The target is a DUF3144 domain-containing protein from Gammaproteobacteria.

Target sequence: MTAPKTDDDLYWDQVDAFLEQANNACDNADPGVVAAALLNAAARFNAFVVAHASLDKKEFADDVEGTTHFISGRFRDQLKAHMEDYRDHYAELIGTREHPEG

Starting nanobody, numbered sequentially: QVQLVESGGGLVQAGGSLRLSCGASGTDLGFYLMGWYRQASGKQRELVASIDYNGVTDYADSVKGRFTISRDNAKNTVYLQMNSLKPEDTAVYYCKAFLHESGQFEVYWGQGTQVTVSS

Folding the sequences together gives this model.
Amino acid sequence: MTAPKTDDDLYWDQVDAFLEQANNACDNADPGVVAAALLNAAARFNAFVVAHASLDKKEFADDVEGTTHFISGRFRDQLKAHMEDYRDHYAELIGTREHPEG
Amino acid sequence: QVQLVESGGGLVQAGGSLRLSCGASGTDLGFYLMGWYRQASGKQRELVASIDYNGVTDYADSVKGRFTISRDNAKNTVYLQMNSLKPEDTAVYYCKAFLHESGQFEVYWGQGTQVTVSS
């Protein structure tokens, strides 16, 4: 028996909001450029969050390698899951359309 | 509520060994990046060793070859085996748990366990 997490709905609302912004940007920019920008922004903001949560500069500096590896691994798992979803539902997600949906 | 509890500290003579344990309630440590840190009197807290969910470890240069971090997911516990202890290893040792995944950003510290190495 599990209870819902307190931040779960908020998390997915934020994911959807970022995707909507990315989709809107694709109206006037190469989707590959938009994707690269999102990746860079995510890296920058995650570095901020980890730094802000650190006790001090010493702890943050000690933690750079381990934390970078950890967060990169979590991202890799997320990316793989989404790639497999597109593989398994390619016609449904990519199929016949006039504009990208995301 | 997530709580980390360290145990295994104490007084030991130089050259001796201790094994620290960090157990948790309220969560499964198998998903966390776990670390042991130490803080000597008047100094900043420093990383000693870390282990991620894949078992990848890292060590401070000052403890390489002497200390070993390990994880027993069935017991929900992380260990620090400290061998060939030196007086400069004297410190309060803290366990830290870090998680960053879907909908969660979590940092937990234990309250620490004292290790004192006499000459």
């Amino acid at each position: 028996m599990t209870a819902p997490k307190t931040d779960d709905d908020l998390y997915w609302d934020q994911v959807d909001a970022f995707l909507e912004q990315a989709n809107n940007a694709c109206d006037n920019a190469d989707p590959g450029v938009v994707a690269a920008a999102l990746l860079n922004a995510a890296a920058r903001f995650n570095a901020f969050v980890v730094a802000h949560a650190s006790l001090d500069k010493k702890e943050f500096a000690d933690d750079v390698e381990g934390t970078t590896h950890f967060i990169s691994g979590r991202f890799r798992d997320q990316l793989k899951a989404h790639m497999e979803d597109y593989r398994d539902h390619y016609a449904e997600l990519i199929g016949t359309r006039e504009h990208p949906e995301g | 509520q997530v709580q980390l509890v360290e145990s295994g500290g104490g007084l030991v003579q130089a050259g001796g060994s201790l094994r620290l344990s960090c157990g948790a309630s309220g969560t499964d440590l198998g998903f966390y990046l776990m670390g042991w840190y130490r803080q000597a009197s008047g100094k900043q807290r420093e990383l000693v060793a870390s282990i991620d969910y894949n078992g990848v470890t890292d060590y401070a240069d000052s403890v390489k070859g002497r200390f070993t971090i390990s994880r027993d997911n069935a017991k929900n516990t992380v260990y620090l085996q400290m061998n060939s202890l030196k007086p400069e290893d004297t410190a309060v040792y803290y366990c830290k748990a870090f998680l960053h995944e879907s909908g969660q950003f979590e940092v937990y510290w234990g309250q620490g366990t004292q290790v004192t190495v006499s000459s």

All structures and outcomes here are computed predictions, with no experimental measurement behind them.

## Variant 1

Q: The binder's L33 in CDR1 rests on target F70, and its F105 in CDR3 on target V49, V50 and A53. What does L33N+F105W do?

A: Predicted affinity falls sharply, and no reliable complex emerges. Asparagine may be too polar for its aromatic neighbour, or tryptophan too large.

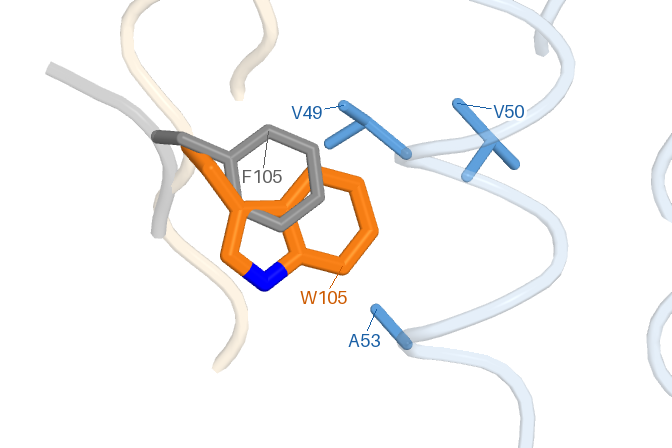
F105W overlaid on the baseline pose near target V49, V50 and A53, with the old side chain gray, the new orange and target residues blue. Throughout, dashed lines are the polar contacts of just the one model drawn; only those that persist from model to model count as bonds in the text.

## Variant 2

Q: In CDR3, K96 forms salt bridges with target E59 and D63, while L99 grazes target F70 and R74. How does K96D+L99A fare?

A: Predicted affinity decreases steeply. The binder cannot be placed with confidence, plausibly because aspartate repels the two acids that lysine attracts.

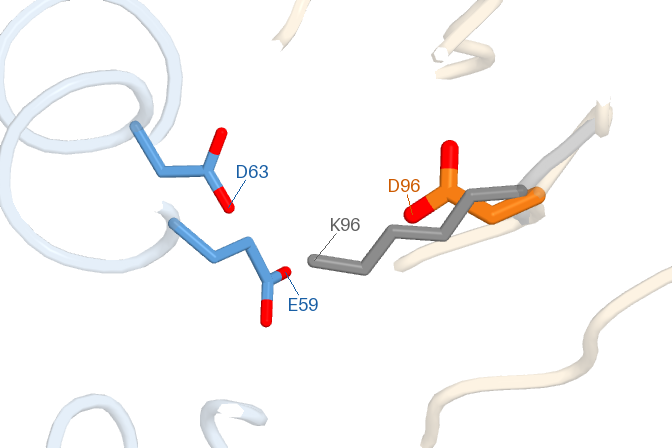
K96D overlaid on the baseline pose near target E59 and D63.

## Variant 3

Q: Binder L33 touches target F70, and G103 in CDR3 brushes target Y11. What follows from L33Y+G103T?

A: A large fall in predicted affinity follows, with no dependable pose. Both swaps add bulk, so crowding is possible.

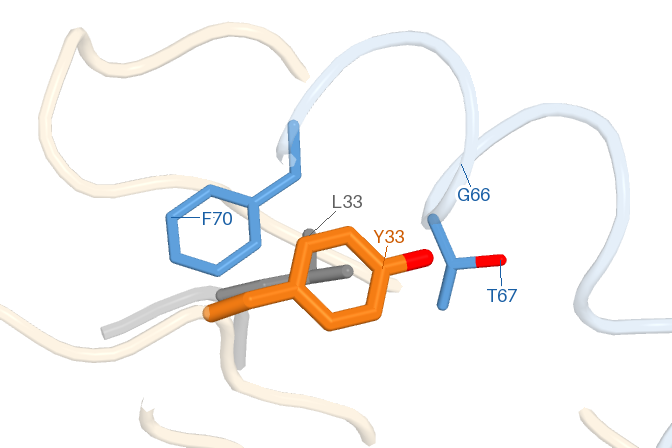
L33Y beside target G66, T67 and F70.

## Variant 4

Q: In CDR3, F98 lies against target T67, F70 and I71, and F105 against target V49, V50 and A53. What about F98L+F105L?

A: Predicted affinity falls far below the baseline. L98 keeps only target F70, and L105 only target V49, suggesting that the smaller side chains leave nonpolar surface uncovered.

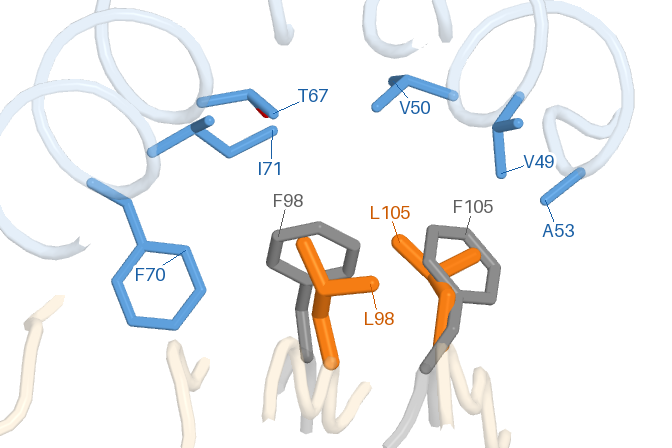
F98L+F105L with target V49, V50, A53, T67, F70 and I71.

## Variant 5

Q: Binder L33 meets target F70, while H100 in CDR3 hydrogen-bonds to target N46 and touches I71. What does L33W+H100V bring?

A: Predicted affinity decreases greatly, and the pose is uncertain. Valine's side chain cannot hydrogen-bond, and tryptophan may not fit.

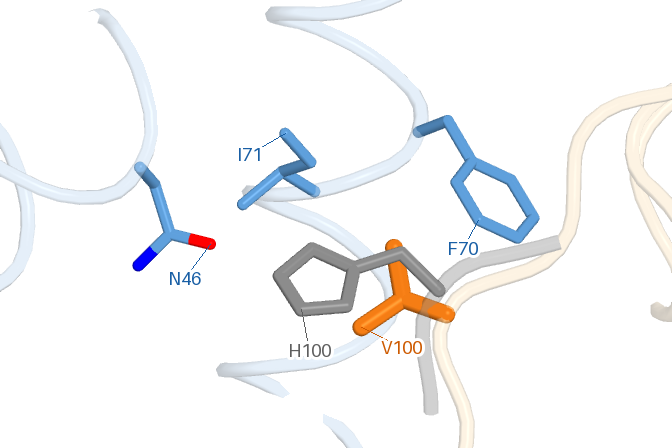
H100V near target N46, F70 and I71.

## Variant 6

Q: D52 in CDR2 hydrogen-bonds to target H69, and Q104 in CDR3 leans on target K5. How does D52L+Q104W compare?

A: Predicted affinity falls steeply. With no trustworthy pose, the lost polar bond and the added bulk are only possible causes.

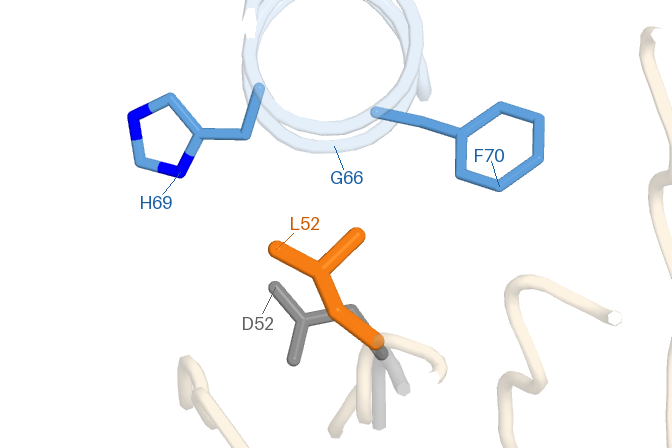
D52L near target G66, H69 and F70.

## Variant 7

Q: Binder G103 skims target Y11, and F105 covers target V49, V50 and A53. What happens with G103N+F105L?

A: Predicted affinity decreases. N103 hydrogen-bonds to target D8 and rests on Y11, but L105 retains only target V49. The lost packing probably outweighs the new bond.

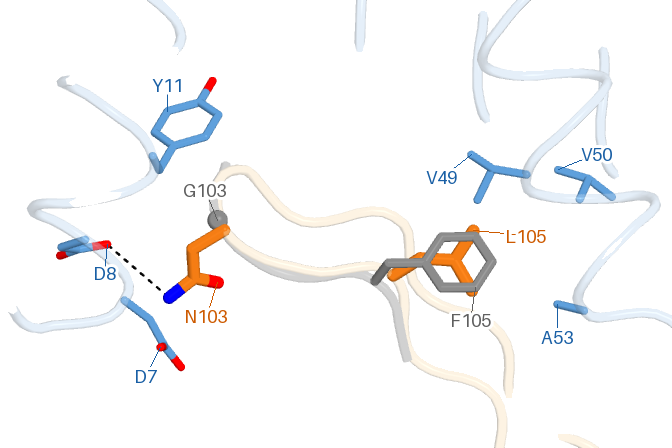
G103N+F105L with target D8, Y11, V49, V50 and A53.

## Variant 8

Q: In CDR3, H100 contacts target N46 and I71, and S102 touches target Y11. Where does H100N+S102K lead?

A: Predicted affinity falls. K102 adds a salt bridge to target D8 and contact with W12. N100 still bonds to target N46 but leaves I71, and binder F105 loses target V50, so packing may again matter more.

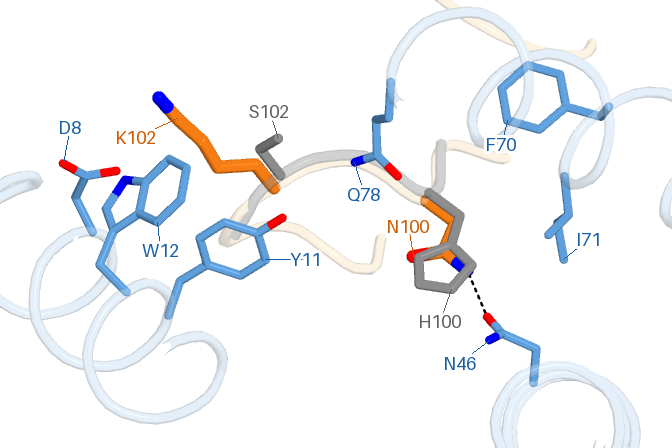
H100N+S102K with target D8, Y11, W12, N46 and I71.

## Variant 9

Q: F31 in CDR1 hydrogen-bonds through its backbone to target R74, while N54 in CDR2 has no lasting contact. What does F31D+N54R do?

A: Predicted affinity rises, making this the baseline. D31 keeps the backbone bond, and its charge may suit target R74. R54 reaches the backbone of target H69. Elsewhere, binder D58 gains target E65, and F98 loses target T67 and I71. Either swap could account for the rise.

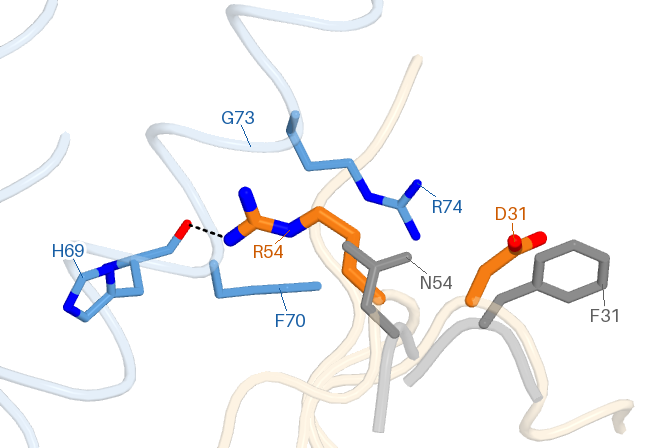
F31D+N54R with target H69, F70, G73 and R74.

## Variant 10

Q: Binder R54 bonds to the backbone of target H69, and H100 now contacts target N46, I71 and R74. What about R54Y+H100Q?

A: Predicted affinity decreases. Y54 hydrogen-bonds to target G73 and D77, while Q100 keeps only target N46. As with asparagine, losing the ring at position 100 may be the cost.

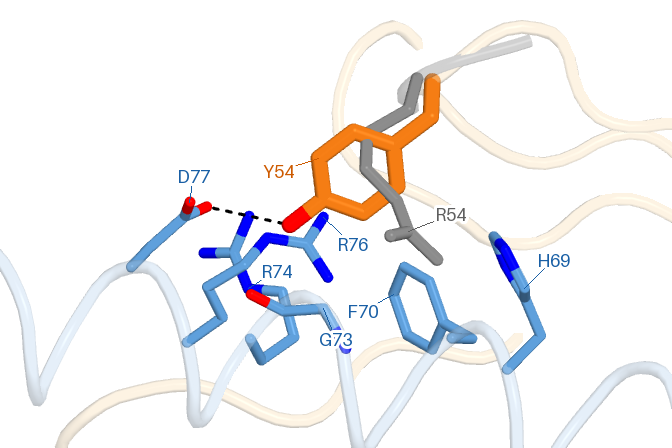
R54Y near target H69, G73 and D77.

## Variant 11

Q: V56 in CDR2 sits against target H69, and H100 meets target N46, I71 and R74. How does V56Y+H100Y fare?

A: Predicted affinity increases, and both swaps join the baseline. Y56 packs against and hydrogen-bonds to target E65 and H69. Y100 preserves histidine's contacts and adds packing on target F70 and R74. Both tyrosines seem to extend coverage while supplying polar bonds, though their separate shares are unknown.

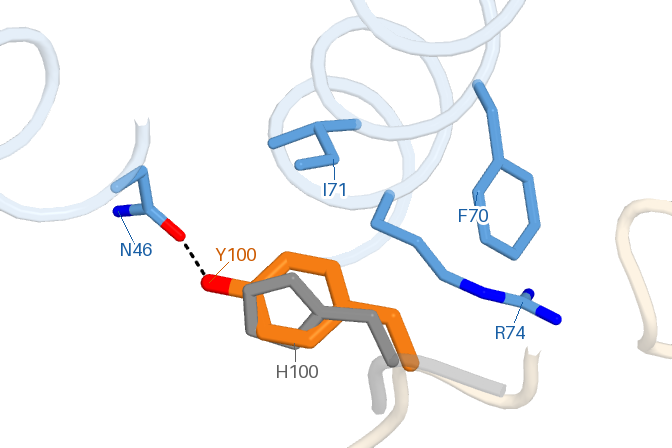
H100Y with target N46, F70, I71 and R74.

## Variant 12

Q: D58 in CDR2 touches target E65, and F98 now touches only target F70. What comes of D58V+F98L?

A: Predicted affinity holds about level, and the baseline stays. Both new residues keep those contacts. Leucine appears sufficient at 98 here, hinting that F105L hurt variant 4, although that baseline differs.

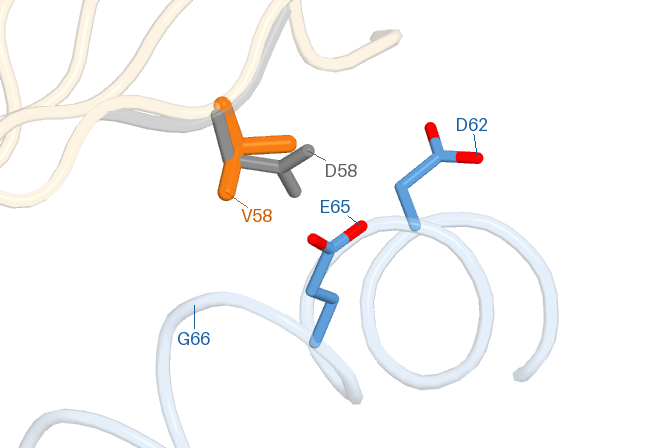
D58V near target D62, E65 and G66.

## Variant 13

Q: Y53 in CDR2 lies on target F70 and R74, hydrogen-bonding to D77 and the G73 and R74 backbone. Binder F98 also meets target F70. What does Y53L+F98Y do?

A: Predicted affinity falls sharply. L53 keeps only target F70, while Y98 trades it for target T67. Losing the hydrogen bonds at 53 probably contributes.

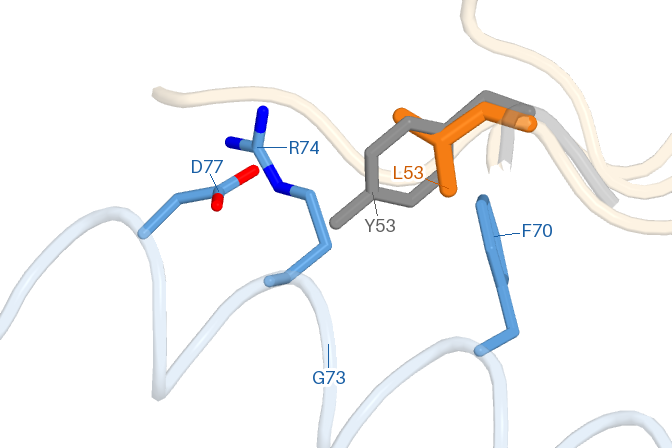
Y53L with target F70, G73, R74 and D77.

## Variant 14

Q: Binder D52 and F98 both rest against target F70. How does D52S+F98Y compare?

A: Predicted affinity decreases. S52 makes no stable contact, Y98 hydrogen-bonds to target D63, and binder Y53 loses target F70. Binder D31 also approaches the like-charged target D77, so the new bond may come with a poorer overall fit.

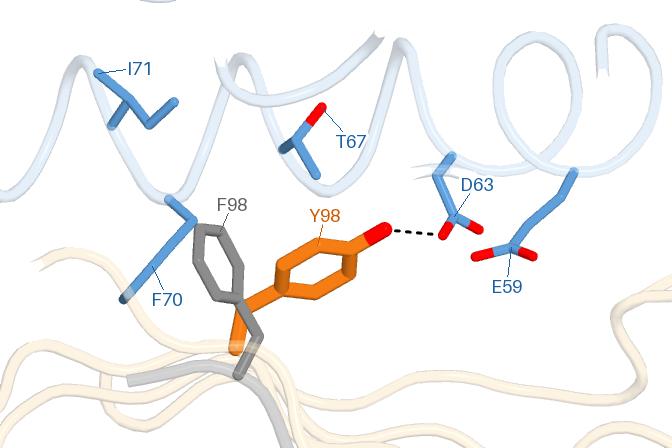
F98Y near target D63, T67 and F70.

## Variant 15

Q: Binder Y53 hydrogen-bonds to target G73, R74 and D77, and K96 pairs with target E59 and D63. What happens with Y53F+K96V?

A: There is a large decrease in predicted affinity, and no convincing pose. Removing the hydroxyl and the charge probably weakens two separate anchors.

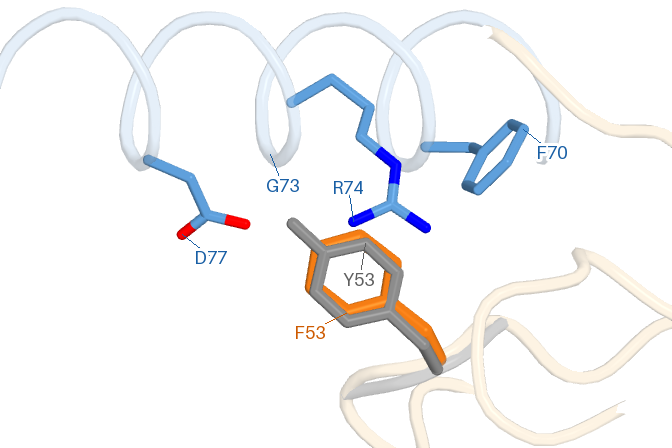
Y53F overlaid on the baseline pose near target F70, G73, R74 and D77.

## Variant 16

Q: The backbone of binder D31 bonds to target R74, and F105 covers target V49, V50 and A53. What about D31T+F105L?

A: Predicted affinity falls a long way. T31 keeps the bond without the charge, and L105 loses target V50. Every variant containing F105L does worse, suggesting that this patch prefers phenylalanine.

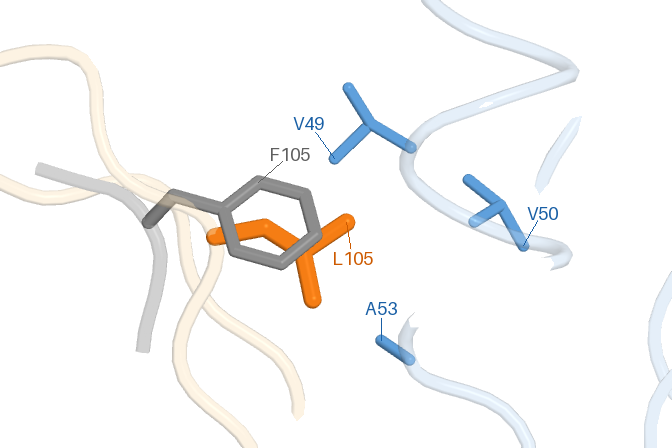
F105L with target V49, V50 and A53.

## Variant 17

Q: Binder K96 bridges target E59 and D63, while G103 hardly reaches target Y11. Where does K96R+G103L lead?

A: Predicted affinity decreases sharply. R96 bridges only target D63, and L103 settles on target Y11. Framework R45 picks up target E59, but it and W109 lose target L55. Charge alone may not suffice at 96, or the loop may need glycine's flexibility.

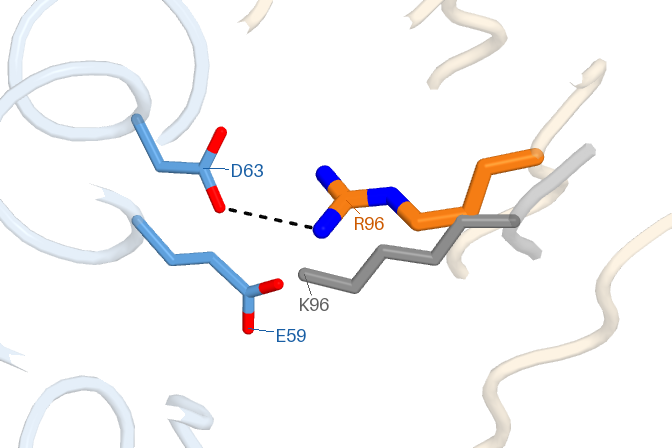
K96R with target E59 and D63.

## Variant 18

Q: Binder R54 bonds to the backbone of target H69, and Y56 to target E65 and H69. What does R54D+Y56F bring?

A: Predicted affinity is essentially unchanged, so the baseline stands. D54 hydrogen-bonds to target H69, and F56 keeps only its packing there. The new bond may offset those lost, including binder Y53's bonds to the target backbone, but the contacts do not settle this.

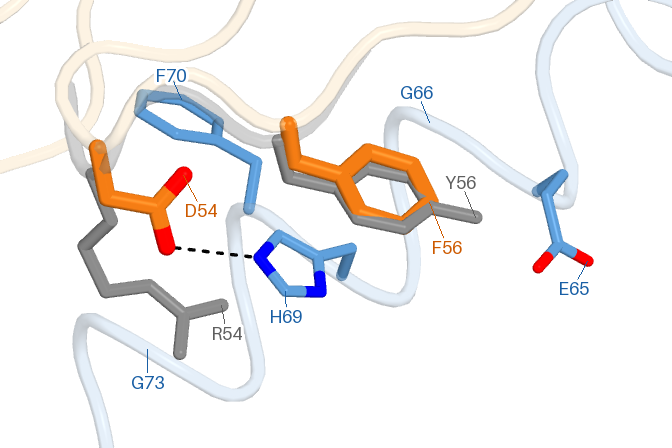
R54D+Y56F near target E65, H69 and G73.

## The resulting design

The best design is variant 11, carrying F31D+N54R+V56Y+H100Y. Its modelled interface is confident, and its predicted affinity is far above that of the start.

Final sequence: QVQLVESGGGLVQAGGSLRLSCGASGTDLGDYLMGWYRQASGKQRELVASIDYRGYTDYADSVKGRFTISRDNAKNTVYLQMNSLKPEDTAVYYCKAFLYESGQFEVYWGQGTQVTVSS

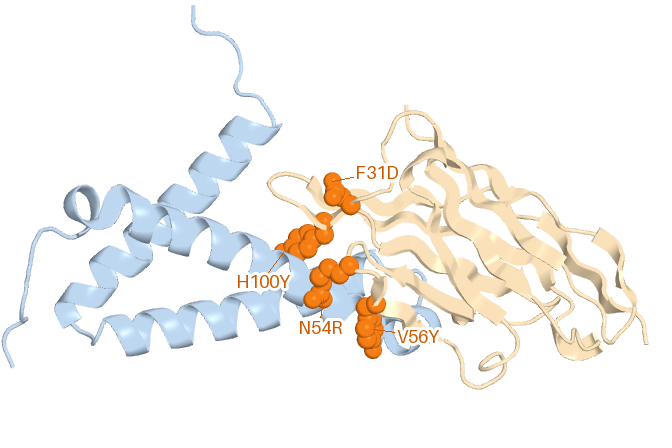
The final complex, with the target pale blue, the binder pale orange and side chains changed from the start as orange spheres.

The predictions favor aromatic side chains along the target's helices: binder F105 on target V49, V50 and A53, Y100 among target N46, F70, I71 and R74, and Y53 beside target F70, R74 and D77. They also favor lysine at 96 facing target E59 and D63, and a ring at 56 against target H69. Aspartate at 31 may help near target R74, while binder positions 54 and 58 look tolerant, and 98 accepts phenylalanine or leucine in the final setting.

Because the swaps come in pairs, each preference is an inference. The predictions argue against replacing binder L33, D52 or K96, enlarging G103, putting tyrosine at 98, or giving up the rings at 53, 100 and 105, even when new polar contacts appear elsewhere.